Student: An arginine on a strand, with hydrophobic side chains and aspartates elsewhere in the site, marks this face of a bacterial EfeO-type cupredoxin-like domain-containing protein.

The target is: MAGNVIDIAADMGGFDRKTVRVRAGEPVTVRLTSLDNSHHTDGGGRHQWAVEELGVNIVAPPLGSSYRTFTPDKPGTYTFYCDICCGGRANPAMSGKLIVAG

The starting nanobody is: EVKLVESGGGLVQPGGSLRLSCAASGGTSSVYITGWYRQTPGKQRDLVADIFSNGETFYGDSVKGRFTISRDNTKNTVYLQMNSLKPEDTAVYYCARLDLGRYGGGIVPYDYWGQGTQVTVSS

Predicted complex (target, then binder):
């Protein structure tokens, strides 16, 4: 893992935080942890952290973690979301904002 | 509430080895992450390595292949075996734990930190 490490957790009720702040041009690692076990029928206990404009897609296994290191280059506000379960990105609990500062 | 007690720091020559220990007491979360951060003066704390409650391990790039994190399932203790030590590894090493508990229908993360132990790699 490289750069600043940002821990984000998710369950059926959503993400533990709705805003993530990073700096343009600096590598960052987002690590997603799922708090749902494999016995959940909706999404099978997996959760996602995705930012479409940046091509970032992280899927965490049940009660486990996955990560991606990326360098956001363009300042702006982006939407991150989980679409695997729980009504998907249309559910406000399953989305949030990635703020890339210049 | 979680209390962390770290030990095992000291002075060692380049190429040498040390083993850090972090004993945790308290805490009831079934999902938690325990590990080590290090800090040099004037810099922020950097992730060295951590281990999840499910046994999965993660390493910072600068220590991968040289350091090994492990957990004793019976003693609630996490160990950092540091091999092939370099002067750049000189820092205060902090045990840290992130509990991912649920309160009031949401995830409420709690961070706990030890007091730190000095590791000095010098000839």
């Amino acid at each position: 893992m490289a750069g600043n490490v940002i821990d984000i957790a998710a369950d059926m009720g959503g993400f533990d935080r709705k805003t993530v702040r990073v700096r343009a041009g600096e590598p960052v690692t987002v690590r997603l942890t799922s708090l749902d076990n494999s016995h959940h029928t909706d999404g099978g206990g997996r959760h996602q952290w995705a930012v479409e404009e940046l091509g970032v897609n992280i899927v965490a296994p049940p009660l486990g973690s996955s990560y991606r290191t990326f360098t956001p280059d363009k300042p702006g506000t982006y939407t991150f979301y989980c679409d695997i379960c729980c009504g998907g990105r249309a559910n406000p609990a399953m989305s949030g904002k990635l703020i890339v500062a210049g | 509430e979680v209390k962390l007690v770290e030990s095992g720091g000291g002075l060692v020559q380049p190429g040498g080895s040390l083993r850090l220990s972090c004993a945790a007491s308290g805490g009831t979360s079934s999902v938690y992450i325990t590990g080590w951060y290090r800090q040099t003066p004037g810099k922020q704390r950097d992730l060295v390595a951590d281990i999840f409650s499910n046994g999965e391990t993660f390493y910072g790039d600068s220590v991968k292949g040289r350091f090994t994190i492990s957990r004793d399932n019976t003693k609630n203790t996490v160990y950092l075996q540091m091999n092939s030590l370099k002067p750049e590894d000189t820092a205060v090493y902090y045990c840290a734990r992130l509990d991912l508990g649920r309160y009031g229908g949401g995830i409420v993360p709690y961070d706990y930190w030890g007091q730190g132990t000095q590791v000095t790699v010098s000839s």

How are substitutions judged?

Tutor: Each step is compared with the reference, the best design so far. Structures and outcomes alike come from computer predictions, with nothing measured in an assay. Numbering is sequential along each chain, not by an antibody scheme.

Student: The first step is Ser30→Arg in the binder's CDR1, where serine has no stable contact. What happens?

Tutor: It is predicted to weaken binding greatly, so the reference stays. The variant has no reliable placement on the target, and the contacts don't explain why.

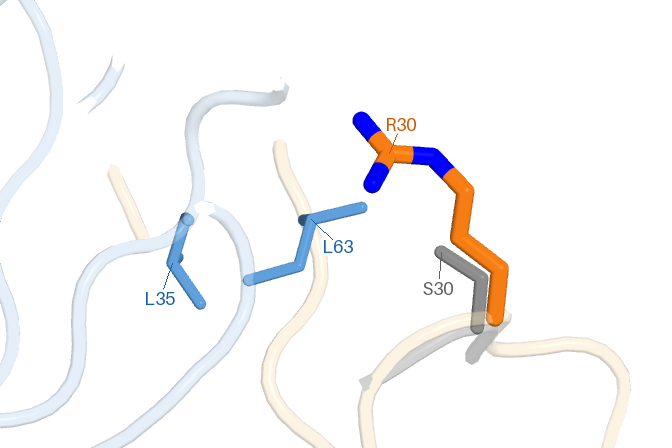
Ser30→Arg with target Leu35 and Leu63, showing the old side chain in gray, the new in orange and the target's residues in blue. In every panel, a dashed line is a polar contact in that particular model; a bond that most other predictions lack is treated as absent in the text.

Student: What about Phe52→Tyr and Glu56→Thr in CDR2? Phe52 rests against target Arg31, Thr33 and Ser65, while Glu56 grazes Ser65.

Tutor: A large predicted loss, with no dependable model of the complex. The added hydroxyl may fit poorly against those strands, but either substitution could be responsible.

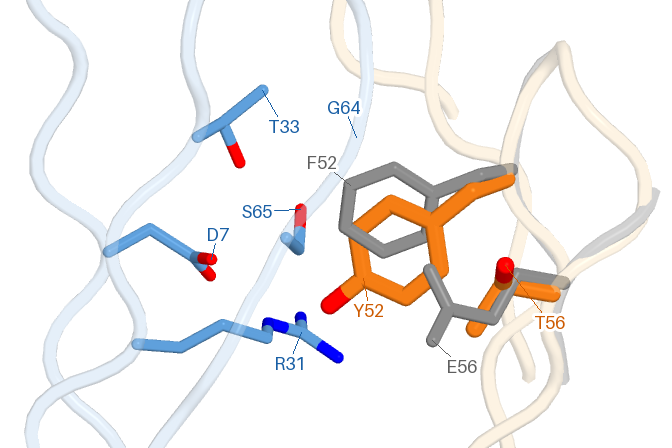
Phe52→Tyr and Glu56→Thr, overlaid on the earlier pose, with target Arg31, Thr33 and Ser65.

Student: Suppose Ser30→Arg comes with Asp111→Tyr in CDR3. Neither old residue has a steady contact.

Tutor: That pair comes out ahead in the prediction and becomes the reference. Arg30 brushes target Leu63, and Tyr111 brushes target Asp7. Binder Leu47 gains contact with target Gly3, while binder Asn54 loses its hydrogen bond to the Leu63 backbone. Since Arg30 alone fares badly, the tyrosine substitution makes the difference, perhaps by removing a negative charge near Asp7.

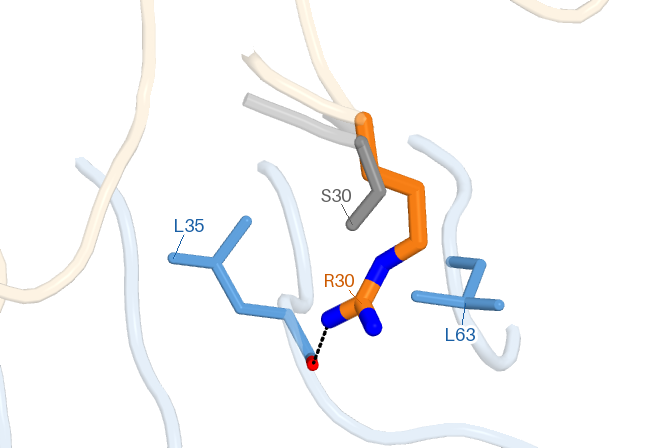
Ser30→Arg with target Leu35 and Leu63.

Student: Next come Phe52→Tyr, Phe58→His and Leu98→Ser. In CDR2, Phe52 touches target Arg31 and Ser65, and Phe58 touches Met1, Arg31 and Tyr67. In CDR3, Leu98 lies against target Asp7.

Tutor: They come out far behind in the prediction, without a settled pose. Histidine and serine offer less hydrophobic surface, which may matter. Tyr52 has now appeared in two losses, though never alone.

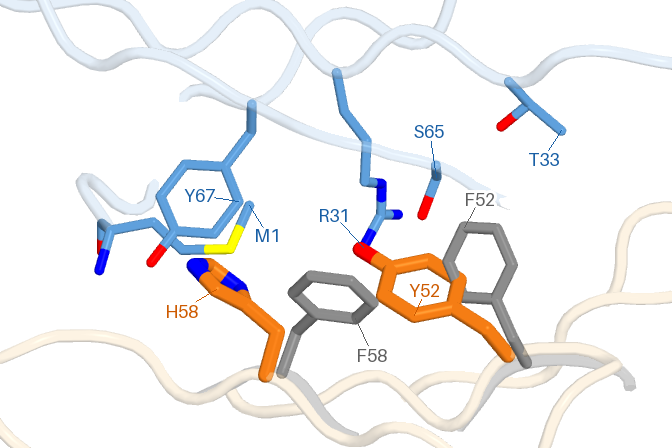
Phe52→Tyr and Phe58→His, overlaid on the earlier pose, with target Met1, Arg31, Ser65 and Tyr67.

Student: And Phe52→Gln alone, replacing that ring against target Arg31 and Ser65?

Tutor: It is predicted to strengthen binding and is carried forward. Gln52 lies against Ser65 and hydrogen-bonds to its backbone. Target Arg31 now meets binder Ile33 and makes a hydrogen bond with binder Tyr37.

The framework shifts too: its Arg45 pairs backbone to backbone with target Asn4, while its Asp46 and Leu47 give up contacts with target Gly3, and Leu47 leaves Met1. A flexible amide probably satisfies the strand's backbone in a way neither aromatic ring can.

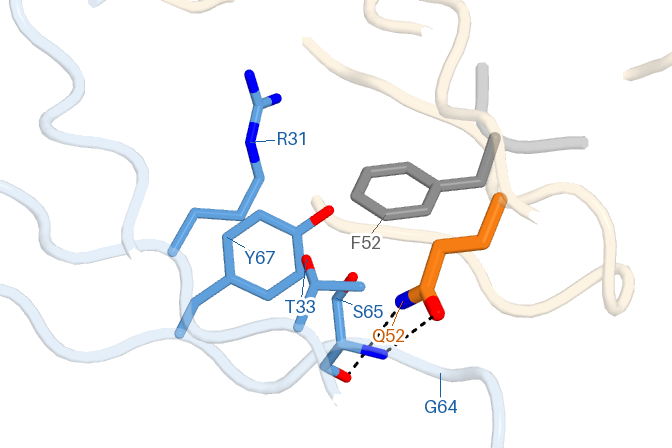
Phe52→Gln with target Arg31, Ser65 and Tyr67.

Student: What of Arg30→Leu with Tyr111→Asn? Arg30 skims target Leu63. In this reference, Tyr111 sits against target Met1, Ala2 and Asp7, hydrogen-bonding to Asp7 and the Met1 backbone.

Tutor: The predicted loss is large, and the docking becomes uncertain. Asparagine may be too short to span the tyrosine's partners, although Leu30 could contribute.

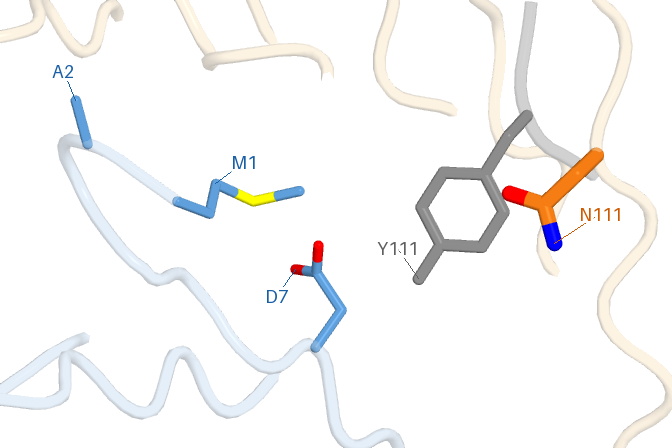
Tyr111→Asn with target Met1, Ala2 and Asp7.

Student: Ser29→Ala, Glu56→Gly and Tyr103→Glu change one residue in each CDR, none in steady contact with the target. How do they fare?

Tutor: Together they are predicted to weaken binding sharply, leaving no credible pose. Direct contacts offer no explanation. Glycine might loosen CDR2, but that is a guess.

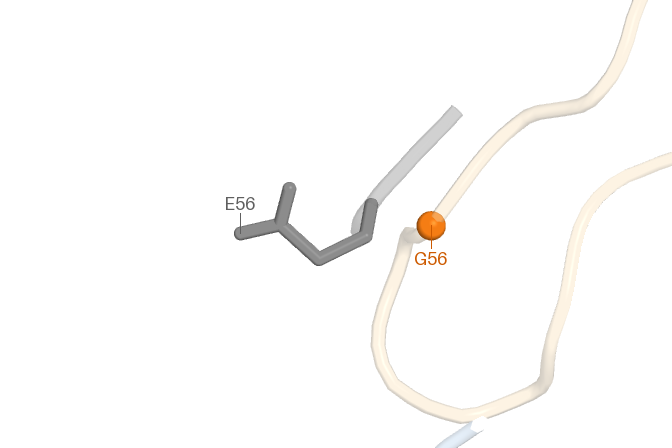
Glu56→Gly, with no target residue close enough to draw.

Student: Then Arg30→Gly, Ile33→Val and Asn54→Tyr? Ile33 in CDR1 leans on target Arg31. Arg30 grazes target Leu63, and Asn54 in CDR2 grazes Leu63 and Gly64.

Tutor: This design falls far behind in the prediction and cannot be placed reliably. Valine might withdraw support from Arg31, or tyrosine might crowd the strand, but the effects can't be separated.

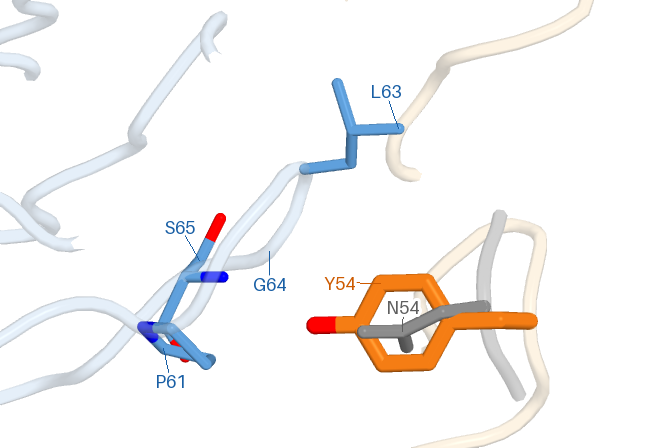
Asn54→Tyr, overlaid on the earlier pose, with target Pro61, Leu63, Gly64 and Ser65.

Student: How about Phe58→Trp, Leu98→Lys and Tyr111→Ile? Phe58 now rests on target Tyr67 and Leu98 on Asp7, while Tyr111 links Met1, Ala2 and Asp7.

Tutor: A large predicted loss, with no trustworthy arrangement to inspect. Lysine could in principle pair with Asp7, but isoleucine cannot make the tyrosine's side-chain hydrogen bonds, and tryptophan needs extra room. Any of the three may be at fault.

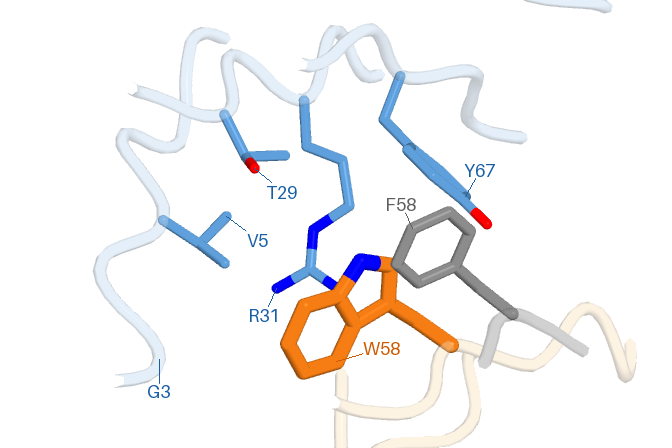
Phe58→Trp with target Val5, Arg31 and Tyr67.

Student: Consider Val31→Tyr and Asp50→Asn. The binder's Val31, in CDR1, touches target Leu35 and Leu63. Asp50, in CDR2, forms a salt bridge with target Arg31 and both touches and hydrogen-bonds to Tyr67.

Tutor: Binding is predicted to weaken greatly, and no clear pose emerges. Asparagine lacks the charge that complements Arg31, and tyrosine may be too bulky beside the leucines. Neither explanation is tested separately.

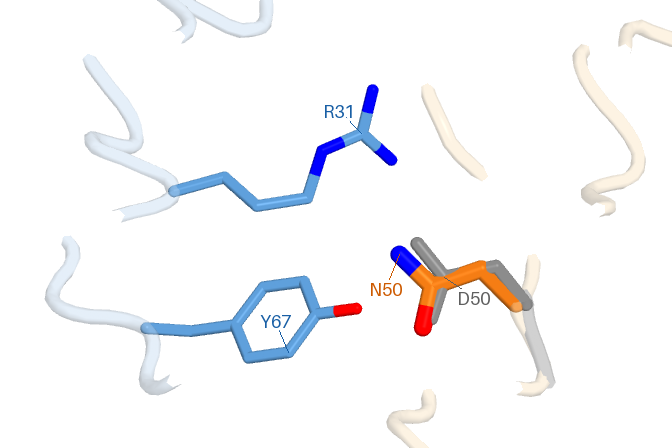
Asp50→Asn, overlaid on the earlier pose, with target Arg31 and Tyr67.

Student: What does Gly101→Met do? That CDR3 glycine only just reaches target Leu35.

Tutor: The prediction is essentially unchanged, so the reference keeps glycine. Methionine finds no lasting contact, suggesting its side chain has nothing to rest against.

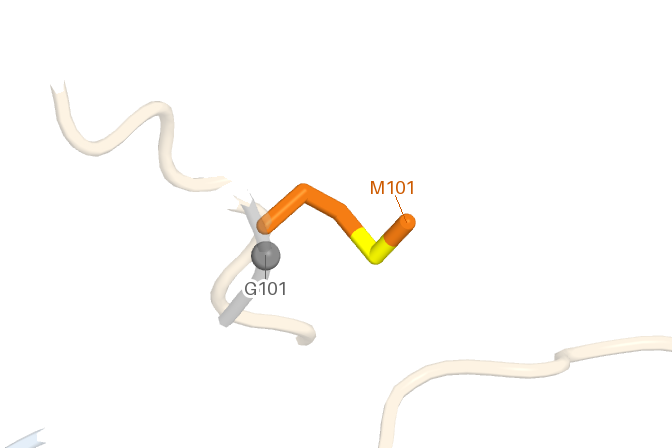
Gly101→Met, with no target residue near enough to show.

Student: Now Ser29→Ala and Tyr103→Glu return, with Gly106→Arg in CDR3. None of the old residues holds a target contact.

Tutor: This is a predicted gain, and all three enter the reference. The new residues make no steady contact either, so the interface doesn't explain it. The earlier loss with Ala29 and Glu103 included Gly56 and lacked Arg106, so the accompanying substitutions matter.

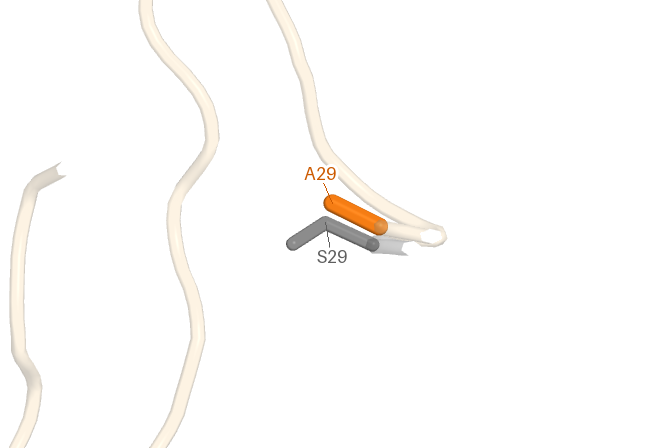
Ser29→Ala, with no target residue within drawing range.

Student: What about Gln52→Leu, Arg106→Gly and Tyr110→Arg? Gln52 touches target Ser65 and bonds to its backbone, while the two CDR3 residues have no stable partners on the target.

Tutor: They come out behind in the prediction. Leu52 still lies against target Gly64 and Ser65, but the hydrogen bond is gone. That fits a preference for an amide here, though the CDR3 substitutions may share the blame.

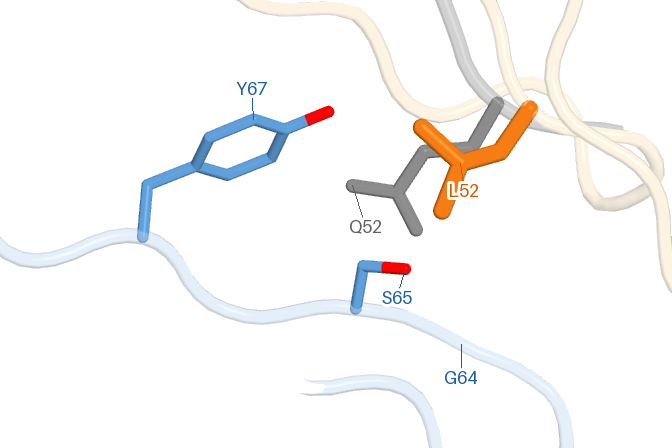
Gln52→Leu with target Gly64, Ser65 and Tyr67.

Student: And Ile107→Ala with Tyr111→Asn? Ile107 in CDR3 nestles among target Ala9, Ala10, Asp11, Asp16 and Leu35. Tyr111 touches target Met1 and Ala2 and bonds to Asp7 and the Met1 backbone.

Tutor: The pair brings a large predicted loss, leaving the binding mode unresolved. Both side chains shrink, probably giving up contacts in two separate patches.

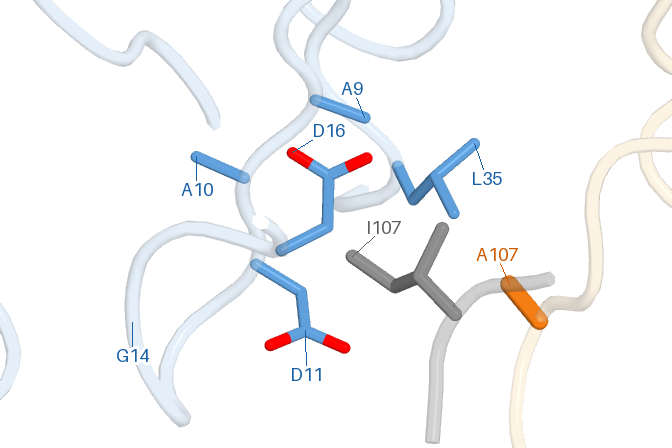
Ile107→Ala, overlaid on the earlier pose, with target Ala9, Ala10, Asp11, Asp16 and Leu35.

Student: What if Ile107→Tyr is the only substitution, among those same target residues?

Tutor: That alone is predicted to weaken binding greatly. No convincing pose remains. The likely reason is shape: a patch that accommodates a compact, branched side chain may have no room for a long, rigid ring.

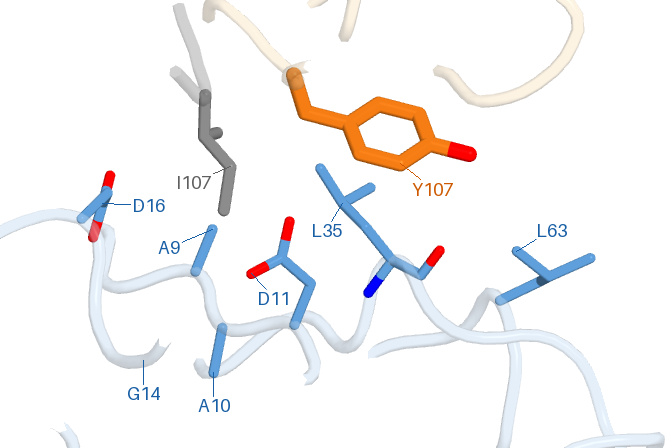
Ile107→Tyr, overlaid on the earlier pose, with target Ala9, Asp11, Asp16 and Leu35.

Student: How do Glu103→Gly and Tyr111→Glu fare? Glu103 has no steady contact, and Tyr111 still holds target Met1, Ala2 and Asp7.

Tutor: They come out far behind in the prediction. Glu111 keeps the contact and backbone hydrogen bond with Met1 but loses Ala2 and Asp7. Repulsion from Asp7 is plausible and would agree with the earlier benefit of replacing binder Asp111, although Gly103 may also alter the loop.

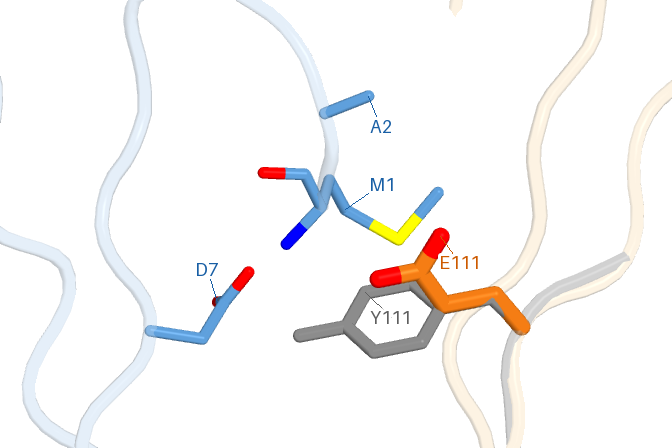
Tyr111→Glu with target Met1, Ala2 and Asp7.

Student: Which design is best overall?

Tutor: The one carrying Ser29→Ala, Ser30→Arg, Phe52→Gln, Tyr103→Glu, Gly106→Arg and Asp111→Tyr. It comes out far ahead of the start in the prediction, with a confidently modelled interface.

Its sequence is: EVKLVESGGGLVQPGGSLRLSCAASGGTARVYITGWYRQTPGKQRDLVADIQSNGETFYGDSVKGRFTISRDNTKNTVYLQMNSLKPEDTAVYYCARLDLGREGGRIVPYYYWGQGTQVTVSS

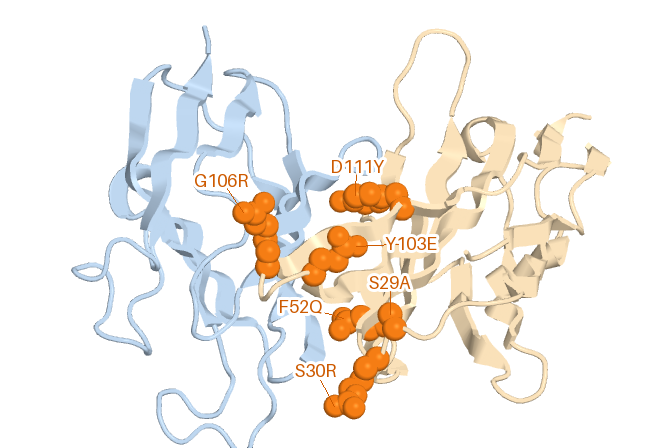
The whole final complex, with the target pale blue, the binder pale orange and side chains that differ from the start as orange spheres.

Student: So what does this target want from a binder?

Tutor: The predictions most directly favor three binder features: an amide at 52 to bond with the target's Ser65 backbone, isoleucine at 107 against target Ala9, Ala10 and Leu35, and tyrosine at 111 linking the target's N-terminus to Asp7.

The favored model also surrounds target Arg31 with the binder's acidic Asp50, hydrophobic Ile33 and hydrogen-bonding Tyr37. Binder Arg102 pairs with target Asp11, binder Val31 and Leu100 cover target Leu35, and binder Phe58 meets target Tyr67. Those roles rest on modelled contacts, since none of these binder residues is changed alone.

The predictions argue against tyrosine at 107 and, less certainly because substitutions come together, against shrinking 107, neutralizing 50, or putting an acidic or smaller side chain at 111. They favor Arg30 only in company with Tyr111, and positions with little target contact cannot be assumed free to change.